The target was the U-box domain of U-box domain-containing protein 12 from Oryza sativa subsp. japonica.

Target sequence: IIPDEFRCPISLELMQDPVIVSSGQTYERSCIQKWLDSGHKTCPKTQQPLSHTSLTPNFVLKSLISQWCEANGIE

Starting antibody Fv, numbered sequentially along each chain: VH: QVQLVQSGAEVKKPGASVKVSCKASGYTFTRHDIHWVRQAPGQGLEWMGYIDPASGSTKYNEKFKGKATMTSDTSASTAYMELSSLRSDDTAVYYCARNKNITSPLEYWGQGTTVTVSS VL: DIVMTQSPSTLSASVGDRVTITCKASQSISYDLAWYQQKPGKAPKLLISDADDLESGVPSRFSGSGSGTEFTLTISSLQPDDFATYFCQQHYNYPWTFGQGTKLEIK

This is the structural model for those sequences.
Amino acid sequence: IIPDEFRCPISLELMQDPVIVSSGQTYERSCIQKWLDSGHKTCPKTQQPLSHTSLTPNFVLKSLISQWCEANGIE
Amino acid sequence: QVQLVQSGAEVKKPGASVKVSCKASGYTFTRHDIHWVRQAPGQGLEWMGYIDPASGSTKYNEKFKGKATMTSDTSASTAYMELSSLRSDDTAVYYCARNKNITSPLEYWGQGTTVTVSS
Amino acid sequence: DIVMTQSPSTLSASVGDRVTITCKASQSISYDLAWYQQKPGKAPKLLISDADDLESGVPSRFSGSGSGTEFTLTISSLQPDDFATYFCQQHYNYPWTFGQGTKLEIK
């Protein structure tokens, strides 16, 4: 059972490359990039304007997901 | 599969309140927002807002702030919308609905709850 | 708020006709436009998301097009089951807003 905090709010799947947007929300990079590339400048979850469109890797979450996957035999 | 089942029709007098329920099944309740949509008799659709059952966070259309209160009970997989200080122009069918994900429109709809406000 | 304006408000047509319903947004909504069908006494049914993405189980005679501010729903060969009211809805920004509806009637 995948913890909900490890799921992308857009894809609903386990994140492989979690990134943080300026609202503080974390998404799968490819999902949020598609959102931004279509012309949106808002956080999908909160609909608040993003102060910038730079995507910051969430290394802590990526590490937690990796540890969870290893503990549960998931690759 | 995904199903939203709403409480039955209500007849109320002006000034009363009403609480409409929306019981979800076929998915993990806390993973998806529940939206509420109103349709006055013979009229179009109006988005009222949503609740995120995981956090209890809500977003209201400004038109309905102070009129509608959205809540949920995660142990019962049920969302609620309470309408206060009812007036005759609150007479409408009220729908709960769910999107596929936070960027999608409303794929799953409850059957609607008719609220009639008359003196 | 983003105002969605549908035309026409009522459309009379016969089985087999090609019909087109137009939806205009008061500002660009990119491709974030949905189409719903509603029959009397029933909840709306999602037909199309993201302007042209046909929902599973919806007949292929339905199609959508457009981006920015102008969108169309087309039924290529009208069937008896298609007589209903159709709504467009933008899902670009909150509050989400609907067009006023188009009632498709049998001629």
């Amino acid at each position: 059972i995948i913890p909900d905090e490890f799921r992308c709010p857009i894809s609903l799947e386990l994140m492989q490359d979690p990134v943080i947007v300026s609202s503080g929300q974390t998404y799968e990079r490819s999902c949020i990039q598609k959102w931004l590339d279509s012309g949106h400048k808002t956080c999908p979850k909160t609909q608040q304007p993003l102060s910038h469109t730079s995507l910051t890797p969430n290394f802590v979450l990526k590490s937690l997901i990796s540890q969870w996957c290893e503990a549960n035999g998931i690759e | 599969q995904v199903q939203l089942v709403q409480s039955g029709a209500e007849v109320k007098k002006p000034g009363a309140s009403v609480k409409v329920s929306c019981k979800a099944s076929g998915y993990t309740f806390t993973r998806h927002d529940i939206h509420w949509v109103r349709q006055a008799p013979g009229q179009g659709l109006e988005w009222m807002g949503y609740i995120d059952p995981a956090s209890g966070s809500t977003k209201y259309n400004e038109k309905f702030k102070g009129k509608a209160t959205m809540t949920s009970d995660t142990s019962a997989s049920t969302a609620y919308m309470e309408l206060s200080s009812l007036r005759s122009d609150d007479t409408a069918v009220y729908y709960c609905a769910r999107n596929k994900n936070i960027t999608s429109p409303l794929e799953y709809w409850g059957q609607g709850t008719t609220v009639t406000v008359s003196s | 708020d983003i105002v969605m304006t549908q035309s026409p408000s009522t459309l009379s047509a016969s089985v087999g006709d090609r019909v087109t319903i137009t939806c205009k947004a008061s500002q660009s909504i990119s491709y974030d436009l949905a189409w719903y069908q509603q029959k009397p006494g029933k909840a709306p049914k999602l037909l199309i998301s993201d302007a042209d993405d046909l929902e599973s189980g919806v007949p292929s005679r339905f199609s959508g097009s457009g981006s920015g501010t102008e969108f169309t729903l087309t039924i290529s060969s009208l069937q008896p089951d298609d007589f209903a009211t159709y709504f467009c809805q933008q899902h670009y920004n909150y509050p989400w807003t609907f067009g006023q509806g188009t009632k498709l009637e049998i001629k």

All structures and binding changes reported here are computational predictions rather than experimental observations.

## Round 1: light 92

Light tyrosine 92 to histidine, in CDR-L3, was computed against the starting design, and the outcome was about flat for binding. Histidine preserved the tyrosine's packing against target His40 and added hydrogen bonding to it, while heavy Tyr50 gained a hydrogen bond to the target Lys45 backbone. These polar contacts may only have repaid the cost of displacing water. The substitution was not kept.

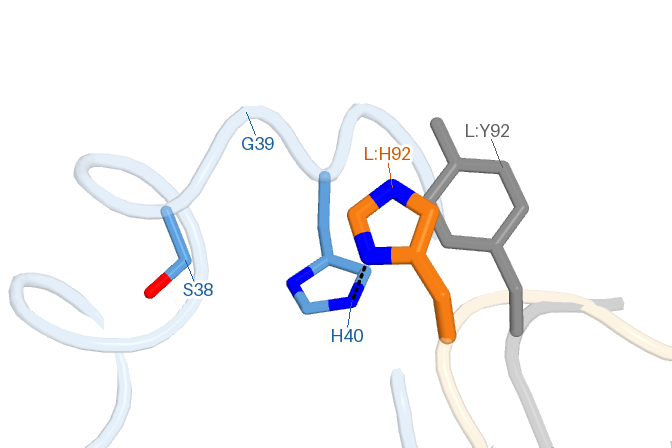
Light tyrosine 92 to histidine, with the old side chain in gray, the new one in orange and target Ser38, Gly39 and His40 in blue. Only one of the repeated predictions is pictured each time, with dashes for its possible hydrogen bonds; some don't hold up in repeat predictions, and the text doesn't count them.

## Round 2: heavy 102 and 103, light 30

Where heavy isoleucine 102 to tyrosine, heavy threonine 103 to tyrosine and light serine 30 to leucine were combined, predicted affinity fell sharply. Both heavy residues, in CDR-H3, had rested against a largely nonpolar patch around target Ile10, which the aromatic rings may have overcrowded. However, the complex could not be modelled reliably, and no single substitution could be blamed. The starting design was retained.

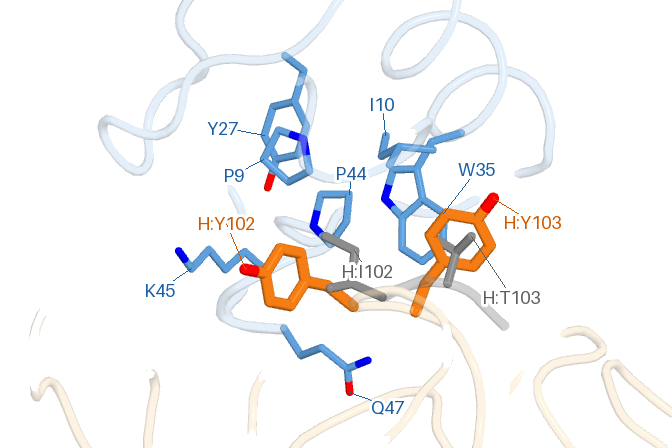
Heavy isoleucine 102 and threonine 103 to tyrosine, with target Pro9, Ile10, Tyr27, Trp35, Pro44, Lys45 and Gln47.

## Round 3: heavy 54

Following heavy alanine 54 to serine, in CDR-H2, the complex showed essentially unchanged predicted binding. Alanine had made no consistent contact, and serine only grazed target Lys45. Changes elsewhere may have offset one another, including a new salt bridge from light Asp50 to target Lys34 and a lost hydrogen bond from light Asp32 to target His40. Alanine stayed.

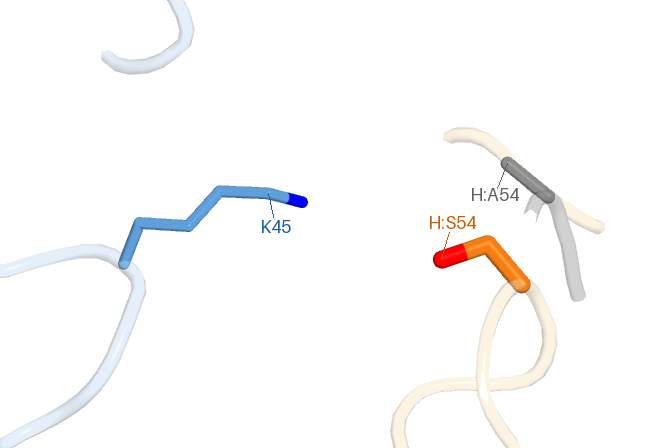
Heavy alanine 54 to serine, with target Lys45.

## Round 4: light 30

Light serine 30 to leucine, in CDR-L1, was computed alone against the starting design and was strongly positive for binding. A hydrogen bond to the target Ser38 backbone gave way to packing against target Gly39 and His40. Light Asp32 also settled against that histidine, and the backbones of light His91 and Tyr94 hydrogen-bonded to target Gln47. Leucine probably covered the surface left open by glycine and seated the light chain better. It was carried forward.

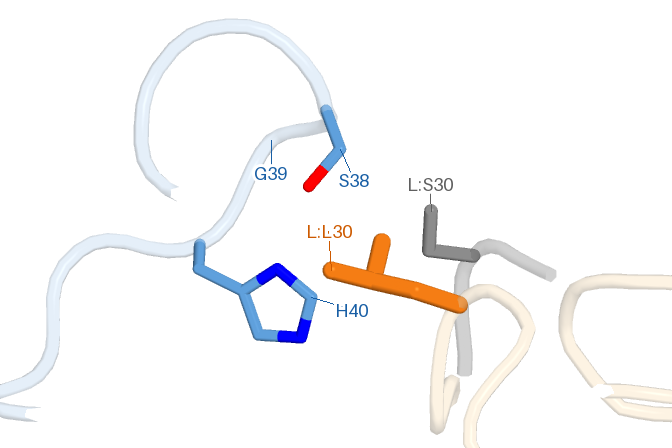
Light serine 30 to leucine, with target Ser38, Gly39 and His40.

## Round 5: light 92

Where light tyrosine 92 to glutamine was introduced, predicted affinity slipped below that of the best design so far. The ring's packing against target His40 was replaced by a marginal contact with target Gln47. The distant salt bridge between heavy Arg31 and target Asp4 also disappeared, leaving it unclear which loss mattered. Tyrosine was retained.

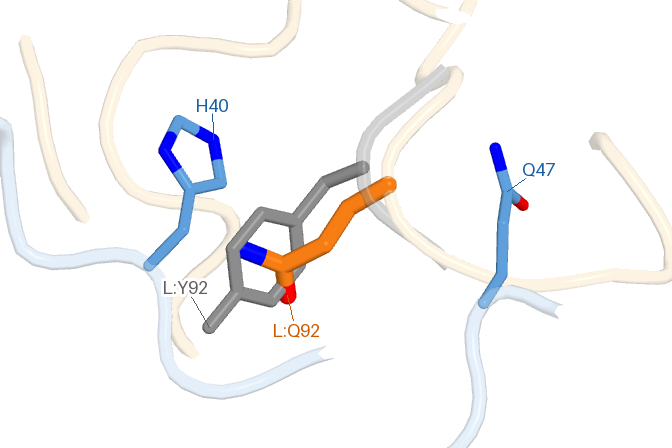
Light tyrosine 92 to glutamine, with target His40 and Gln47.

## Round 6: heavy 30

Following heavy threonine 30 to lysine, in CDR-H1, modelled binding was about the same. Threonine had only skimmed target Asp4, whereas lysine formed a salt bridge with it. Such pairs often yield little, because both charges must shed water and a flexible side chain must become ordered, which may have applied here. Lysine was not adopted.

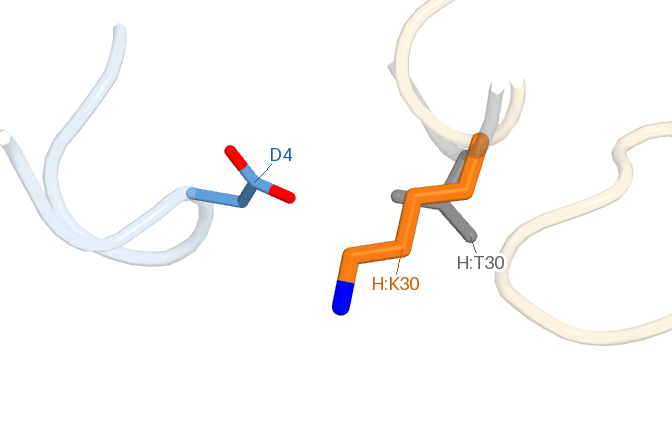
Heavy threonine 30 to lysine, with target Asp4.

## Round 7: heavy 102

Heavy isoleucine 102 to leucine, computed against the best design so far, was negative for binding. Leucine still met target Pro9, Ile10, Pro44 and Lys45 but no longer reached target Tyr27. Perhaps more importantly, neighbouring heavy Asn101 and Thr103 lost their hold on target Ile10. Moving the side-chain branch away from the backbone may have unsettled CDR-H3, and the substitution was dropped.

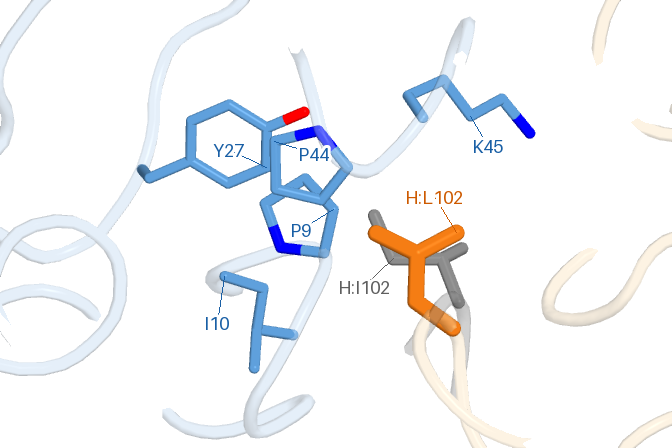
Heavy isoleucine 102 to leucine, with target Pro9, Ile10, Tyr27, Pro44 and Lys45.

## Round 8: heavy 101 and 103, light 93

Where heavy asparagine 101 to arginine, heavy threonine 103 to methionine and light asparagine 93 to tryptophan were made together, predicted affinity dropped steeply. Heavy Asn101 had hydrogen-bonded to the target Ile10 backbone, heavy Thr103 had lain against target Ile10 and Trp35, and the light Asn93 backbone had bonded to target Gln47. The added bulk may not have fitted, but no dependable structure emerged to show where. None was kept.

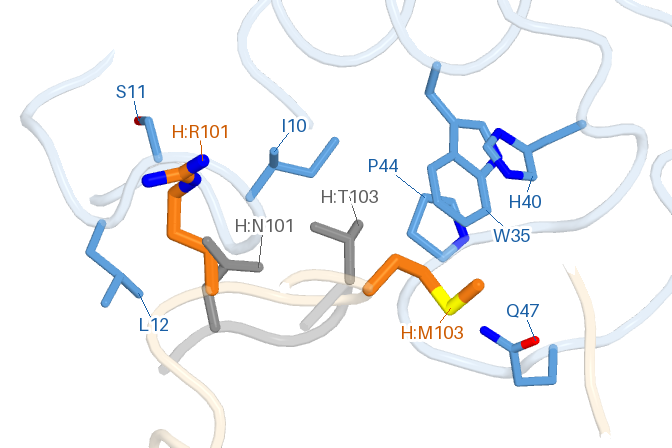
Heavy asparagine 101 to arginine and threonine 103 to methionine, with target residues including Ile10, Leu12 and Trp35.

## Round 9: light 92

Following light tyrosine 92 to leucine, the complex showed little change in predicted binding. Leucine made only glancing contact with target His40 and Gln47, so close packing of a ring against that histidine appeared dispensable. Glutamine had also lost this packing yet fared worse, a difference the local contacts did not explain. Tyrosine remained.

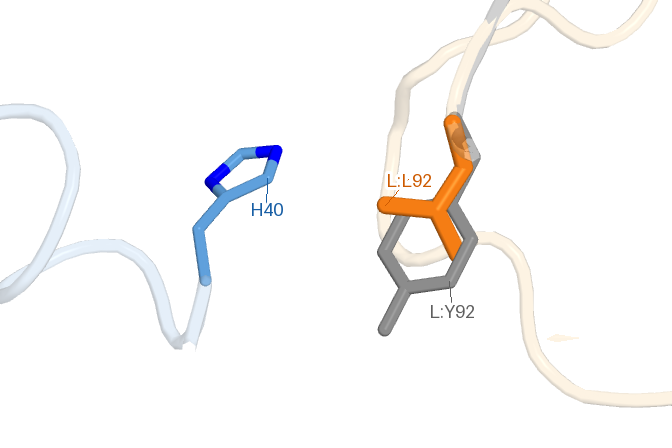
Light tyrosine 92 to leucine, with target His40.

## Round 10: light 30

Light leucine 30 to histidine was computed against the best design so far, and the outcome was strongly negative for binding. Histidine lay against target Ser38 and Gly39, restoring the backbone hydrogen bond once made by serine but leaving target His40. The supporting contacts that light Asp32, His91 and Tyr94 had gained with leucine also vanished. Nonpolar packing seemed to matter more here than hydrogen bonding, and leucine was retained.

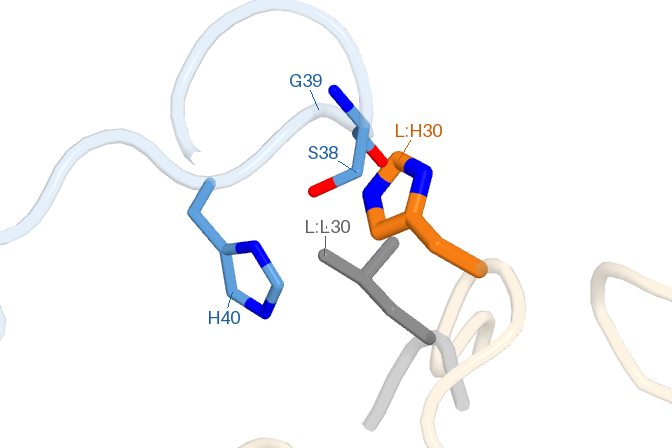
Light leucine 30 to histidine, with target Ser38, Gly39 and His40.

## Round 11: light 32

Where light aspartate 32 to threonine was made, in CDR-L1, predicted affinity fell a long way. Aspartate had both hydrogen-bonded to target His40 and rested against it. A carboxylate is a good acceptor for a histidine ring, and the shorter, neutral threonine probably could not replace it, although the variant's placement was too uncertain to confirm this. Aspartate stayed.

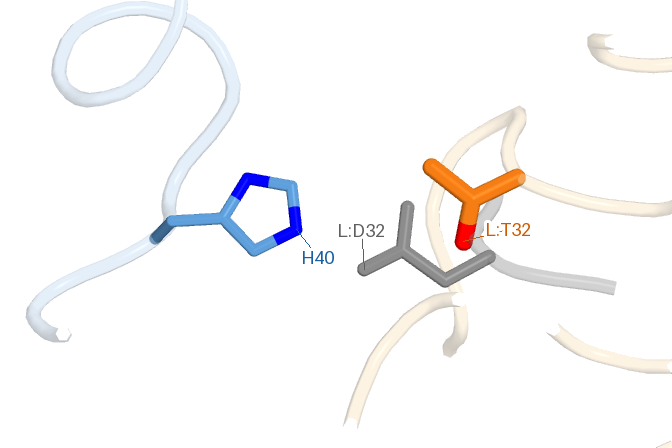
Light aspartate 32 to threonine, with target His40.

## Round 12: heavy 100

Following heavy lysine 100 to tyrosine, in CDR-H3, the complex showed slightly improved predicted binding. Lysine had scarcely reached target Leu12, whereas tyrosine packed against it, plausibly because a broad ring covers a nonpolar side chain better than a flexible, charged residue does. Heavy Arg31 also gained a hydrogen bond to the target Ile2 backbone. This became the best design so far.

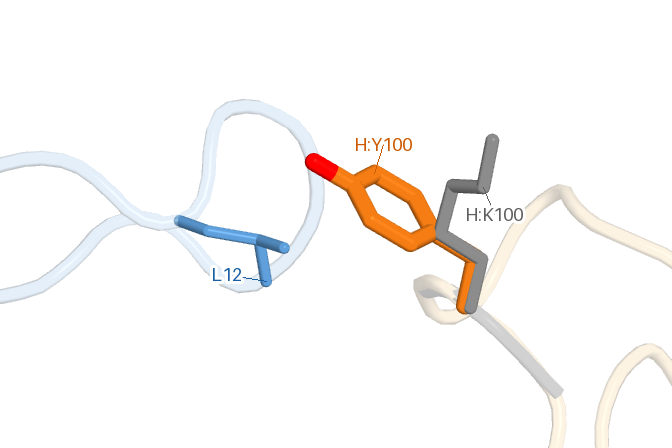
Heavy lysine 100 to tyrosine, with target Leu12.

## Round 13: heavy 33, light 31 and 94

Heavy aspartate 33 to glutamate, light tyrosine 31 to threonine and light tyrosine 94 to glutamine were computed together and were negative for binding. Glutamate lost the salt bridge to target Lys45 despite keeping the charge, and threonine gave up contacts with target Ser38 and His40. Glutamine held target Gln47 but not target Thr46. Any of these losses could have contributed, and the set was discarded.

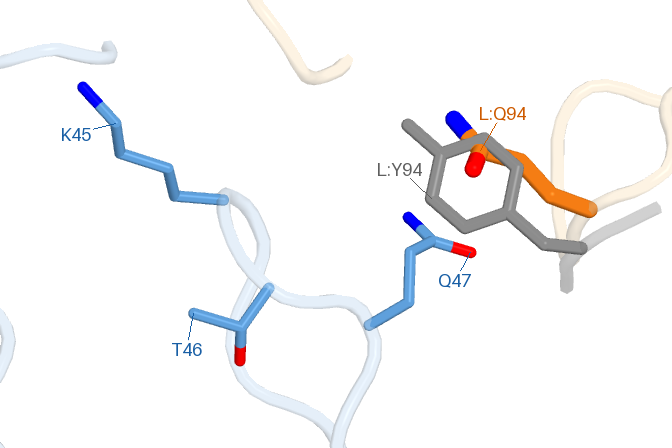
Light tyrosine 94 to glutamine, with target Lys45, Thr46 and Gln47.

## Round 14: heavy 103

Where heavy threonine 103 to alanine was introduced, predicted affinity was roughly preserved. Alanine still met target Trp35, although both it and heavy Ile102 lost packing against target Ile10. A small side chain reaching the tryptophan thus seemed sufficient, with no need for a hydroxyl. Threonine was kept.

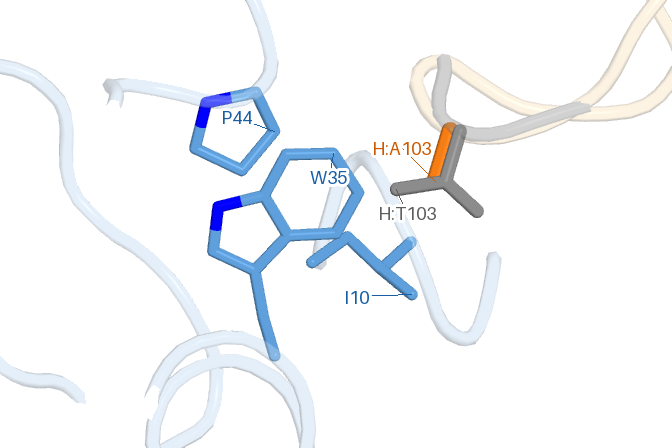
Heavy threonine 103 to alanine, with target Ile10, Trp35 and Pro44.

## Round 15: heavy 102

Following heavy isoleucine 102 to valine, modelled binding improved. Valine lost contact with target Tyr27 but kept target Pro9, Ile10, Pro44 and Lys45, and its backbone hydrogen-bonded to that of target Pro9. Heavy Thr103 also reached target Pro44. Being smaller than isoleucine but, unlike leucine, still beta-branched, valine may have let the loop approach more closely without losing its shape. It was carried forward.

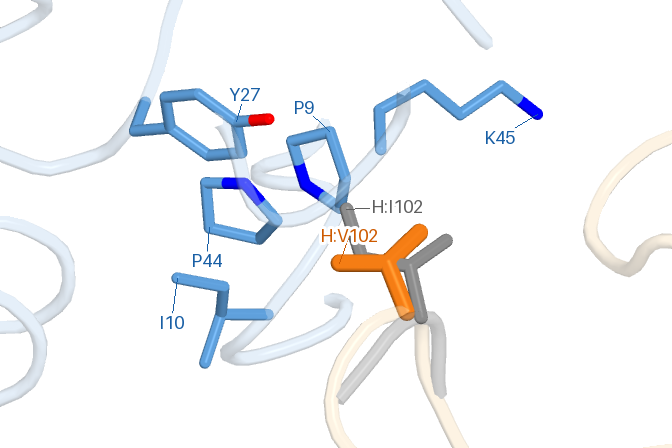
Heavy isoleucine 102 to valine, with target Pro9, Ile10, Tyr27, Pro44 and Lys45.

## Round 16: light 94

Light tyrosine 94 to asparagine, in CDR-L3, was computed against the best design so far and was strongly negative for binding. Asparagine added backbone hydrogen bonding with target Gln47 but lost packing against target Thr46. Heavy-chain contacts also shifted: CDR-H2 gained some, while heavy Arg31 lost its salt bridge to target Asp4 and heavy Asn101 left target Leu12. The small polar residue may have allowed the binder to tilt. It was not kept.

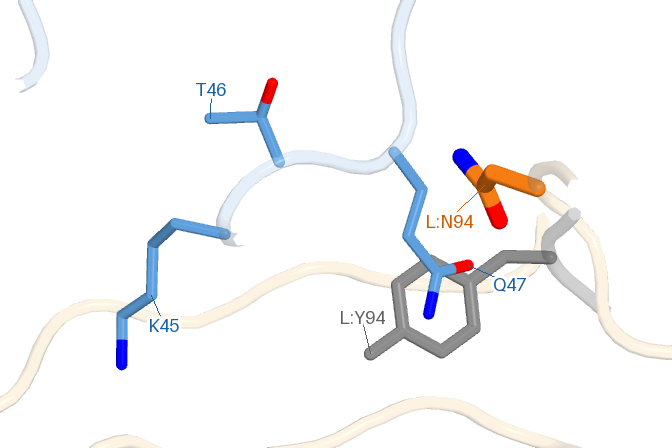
Light tyrosine 94 to asparagine, with target Lys45, Thr46 and Gln47.

## Round 17: heavy 52, light 92 and 93

Where heavy aspartate 52 to glutamine, light tyrosine 92 to threonine and light asparagine 93 to leucine were combined, predicted affinity held about level. Heavy positions 52 and 33 lost their salt bridges to target Lys45, light 92 its packing against target His40, and light 93 its backbone hydrogen bond to target Gln47. No clear compensation appeared, suggesting that these contacts contributed little overall. The set was not adopted.

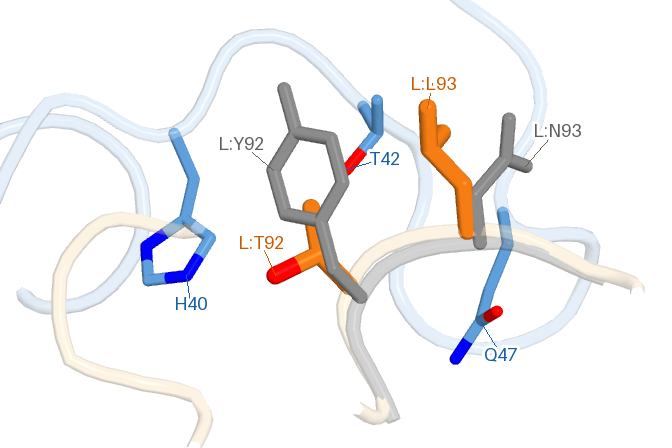
Light tyrosine 92 to threonine and asparagine 93 to leucine, with target His40, Thr42 and Gln47.

## Round 18: heavy 33 and 99, light 94

Following heavy aspartate 33 to asparagine, heavy asparagine 99 to arginine and light tyrosine 94 to leucine, the complex showed improved predicted binding. Heavy Asn33 replaced the salt bridge to target Lys45 with hydrogen bonds to its backbone and side chain. Heavy Arg99 bonded to the target Pro44 backbone, where the shorter asparagine had made no lasting contact. Light Leu94 kept only the packing against target Gln47, and heavy Arg31 exchanged its salt bridge for bonds to the backbones of target Asp4 and Arg7. Better pairing with the target's backbone may have helped, but no substitution was isolated. All three were carried forward.

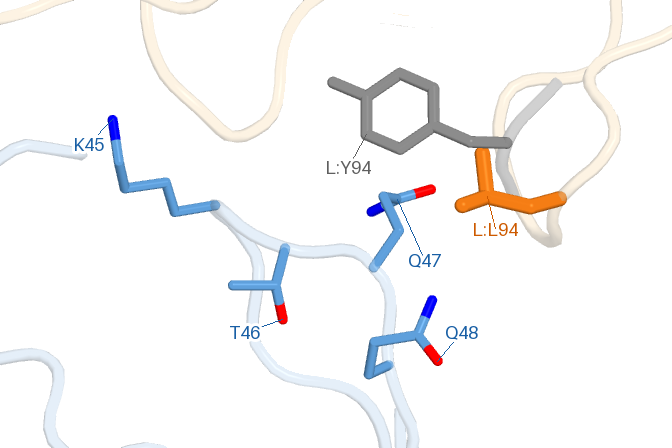
Light tyrosine 94 to leucine, with target Lys45, Thr46, Gln47 and Gln48.

## Round 19: heavy 103, light 93 and 94

Heavy threonine 103 to isoleucine, light asparagine 93 to glutamate and light leucine 94 to tyrosine, computed against the best design so far, were about flat for binding. Isoleucine met target Ile10, Trp35 and Pro44 as threonine had, glutamate remained peripheral, and tyrosine took over the packing against target Gln47. This similarity probably explained the result, although heavy Arg31 reverted to its salt bridge. None was adopted.

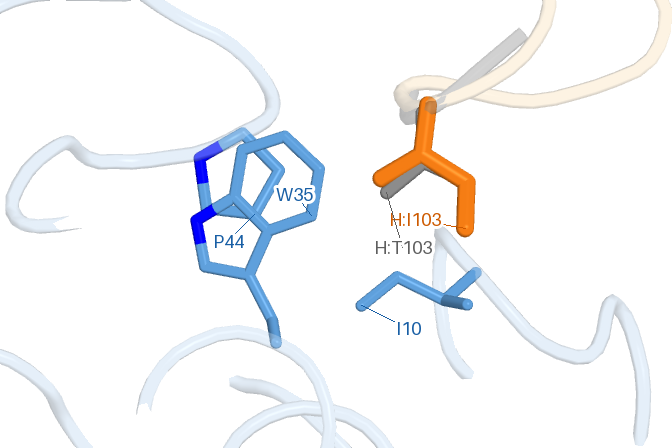
Heavy threonine 103 to isoleucine, with target Ile10, Trp35 and Pro44.

## Final design

The best design overall came from round 18 and was predicted to bind far better than the start, with a confidently modelled interface. It carried heavy Asn33, Arg99, Tyr100 and Val102, and light Leu30 and Leu94.

Final sequence: VH: QVQLVQSGAEVKKPGASVKVSCKASGYTFTRHNIHWVRQAPGQGLEWMGYIDPASGSTKYNEKFKGKATMTSDTSASTAYMELSSLRSDDTAVYYCARRYNVTSPLEYWGQGTTVTVSS VL: DIVMTQSPSTLSASVGDRVTITCKASQSILYDLAWYQQKPGKAPKLLISDADDLESGVPSRFSGSGSGTEFTLTISSLQPDDFATYFCQQHYNLPWTFGQGTKLEIK

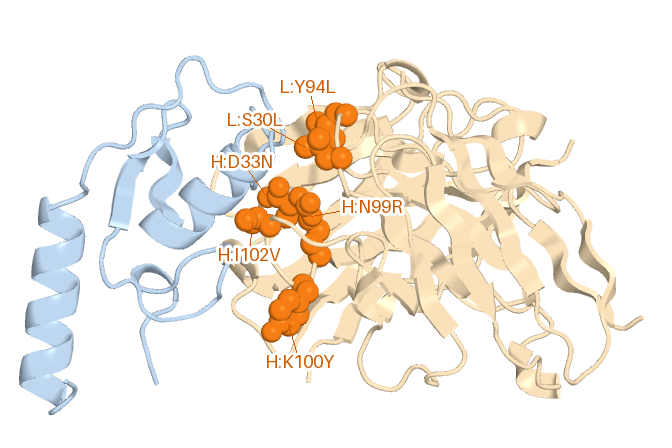
The final complex, with the target in pale blue, the binder in pale orange and side chains that differ from the start as orange spheres.

In the light chain, the predictions favored nonpolar leucine at 30 against target Gly39 and His40, with aspartate at 32 hydrogen-bonding to that histidine. Light 94 suited a sizeable hydrophobic residue, leucine or tyrosine, against target Gln47. In the heavy chain, they favored small, beta-branched valine at 102 among target Pro9, Ile10, Pro44 and Lys45, beside the retained heavy Asn101, and slightly preferred tyrosine at 100 over target Leu12. Heavy Asn33 and Arg99, hydrogen-bond donors to the target backbone, were supported only as a set with light Leu94.

The predictions disfavored serine or histidine at light 30, threonine at light 32, glutamine at light 92, asparagine at light 94, leucine at heavy 102 and the combinations that enlarged two residues within heavy 101 to 103. Extra salt bridges or hydrogen bonds did not reliably improve predicted binding.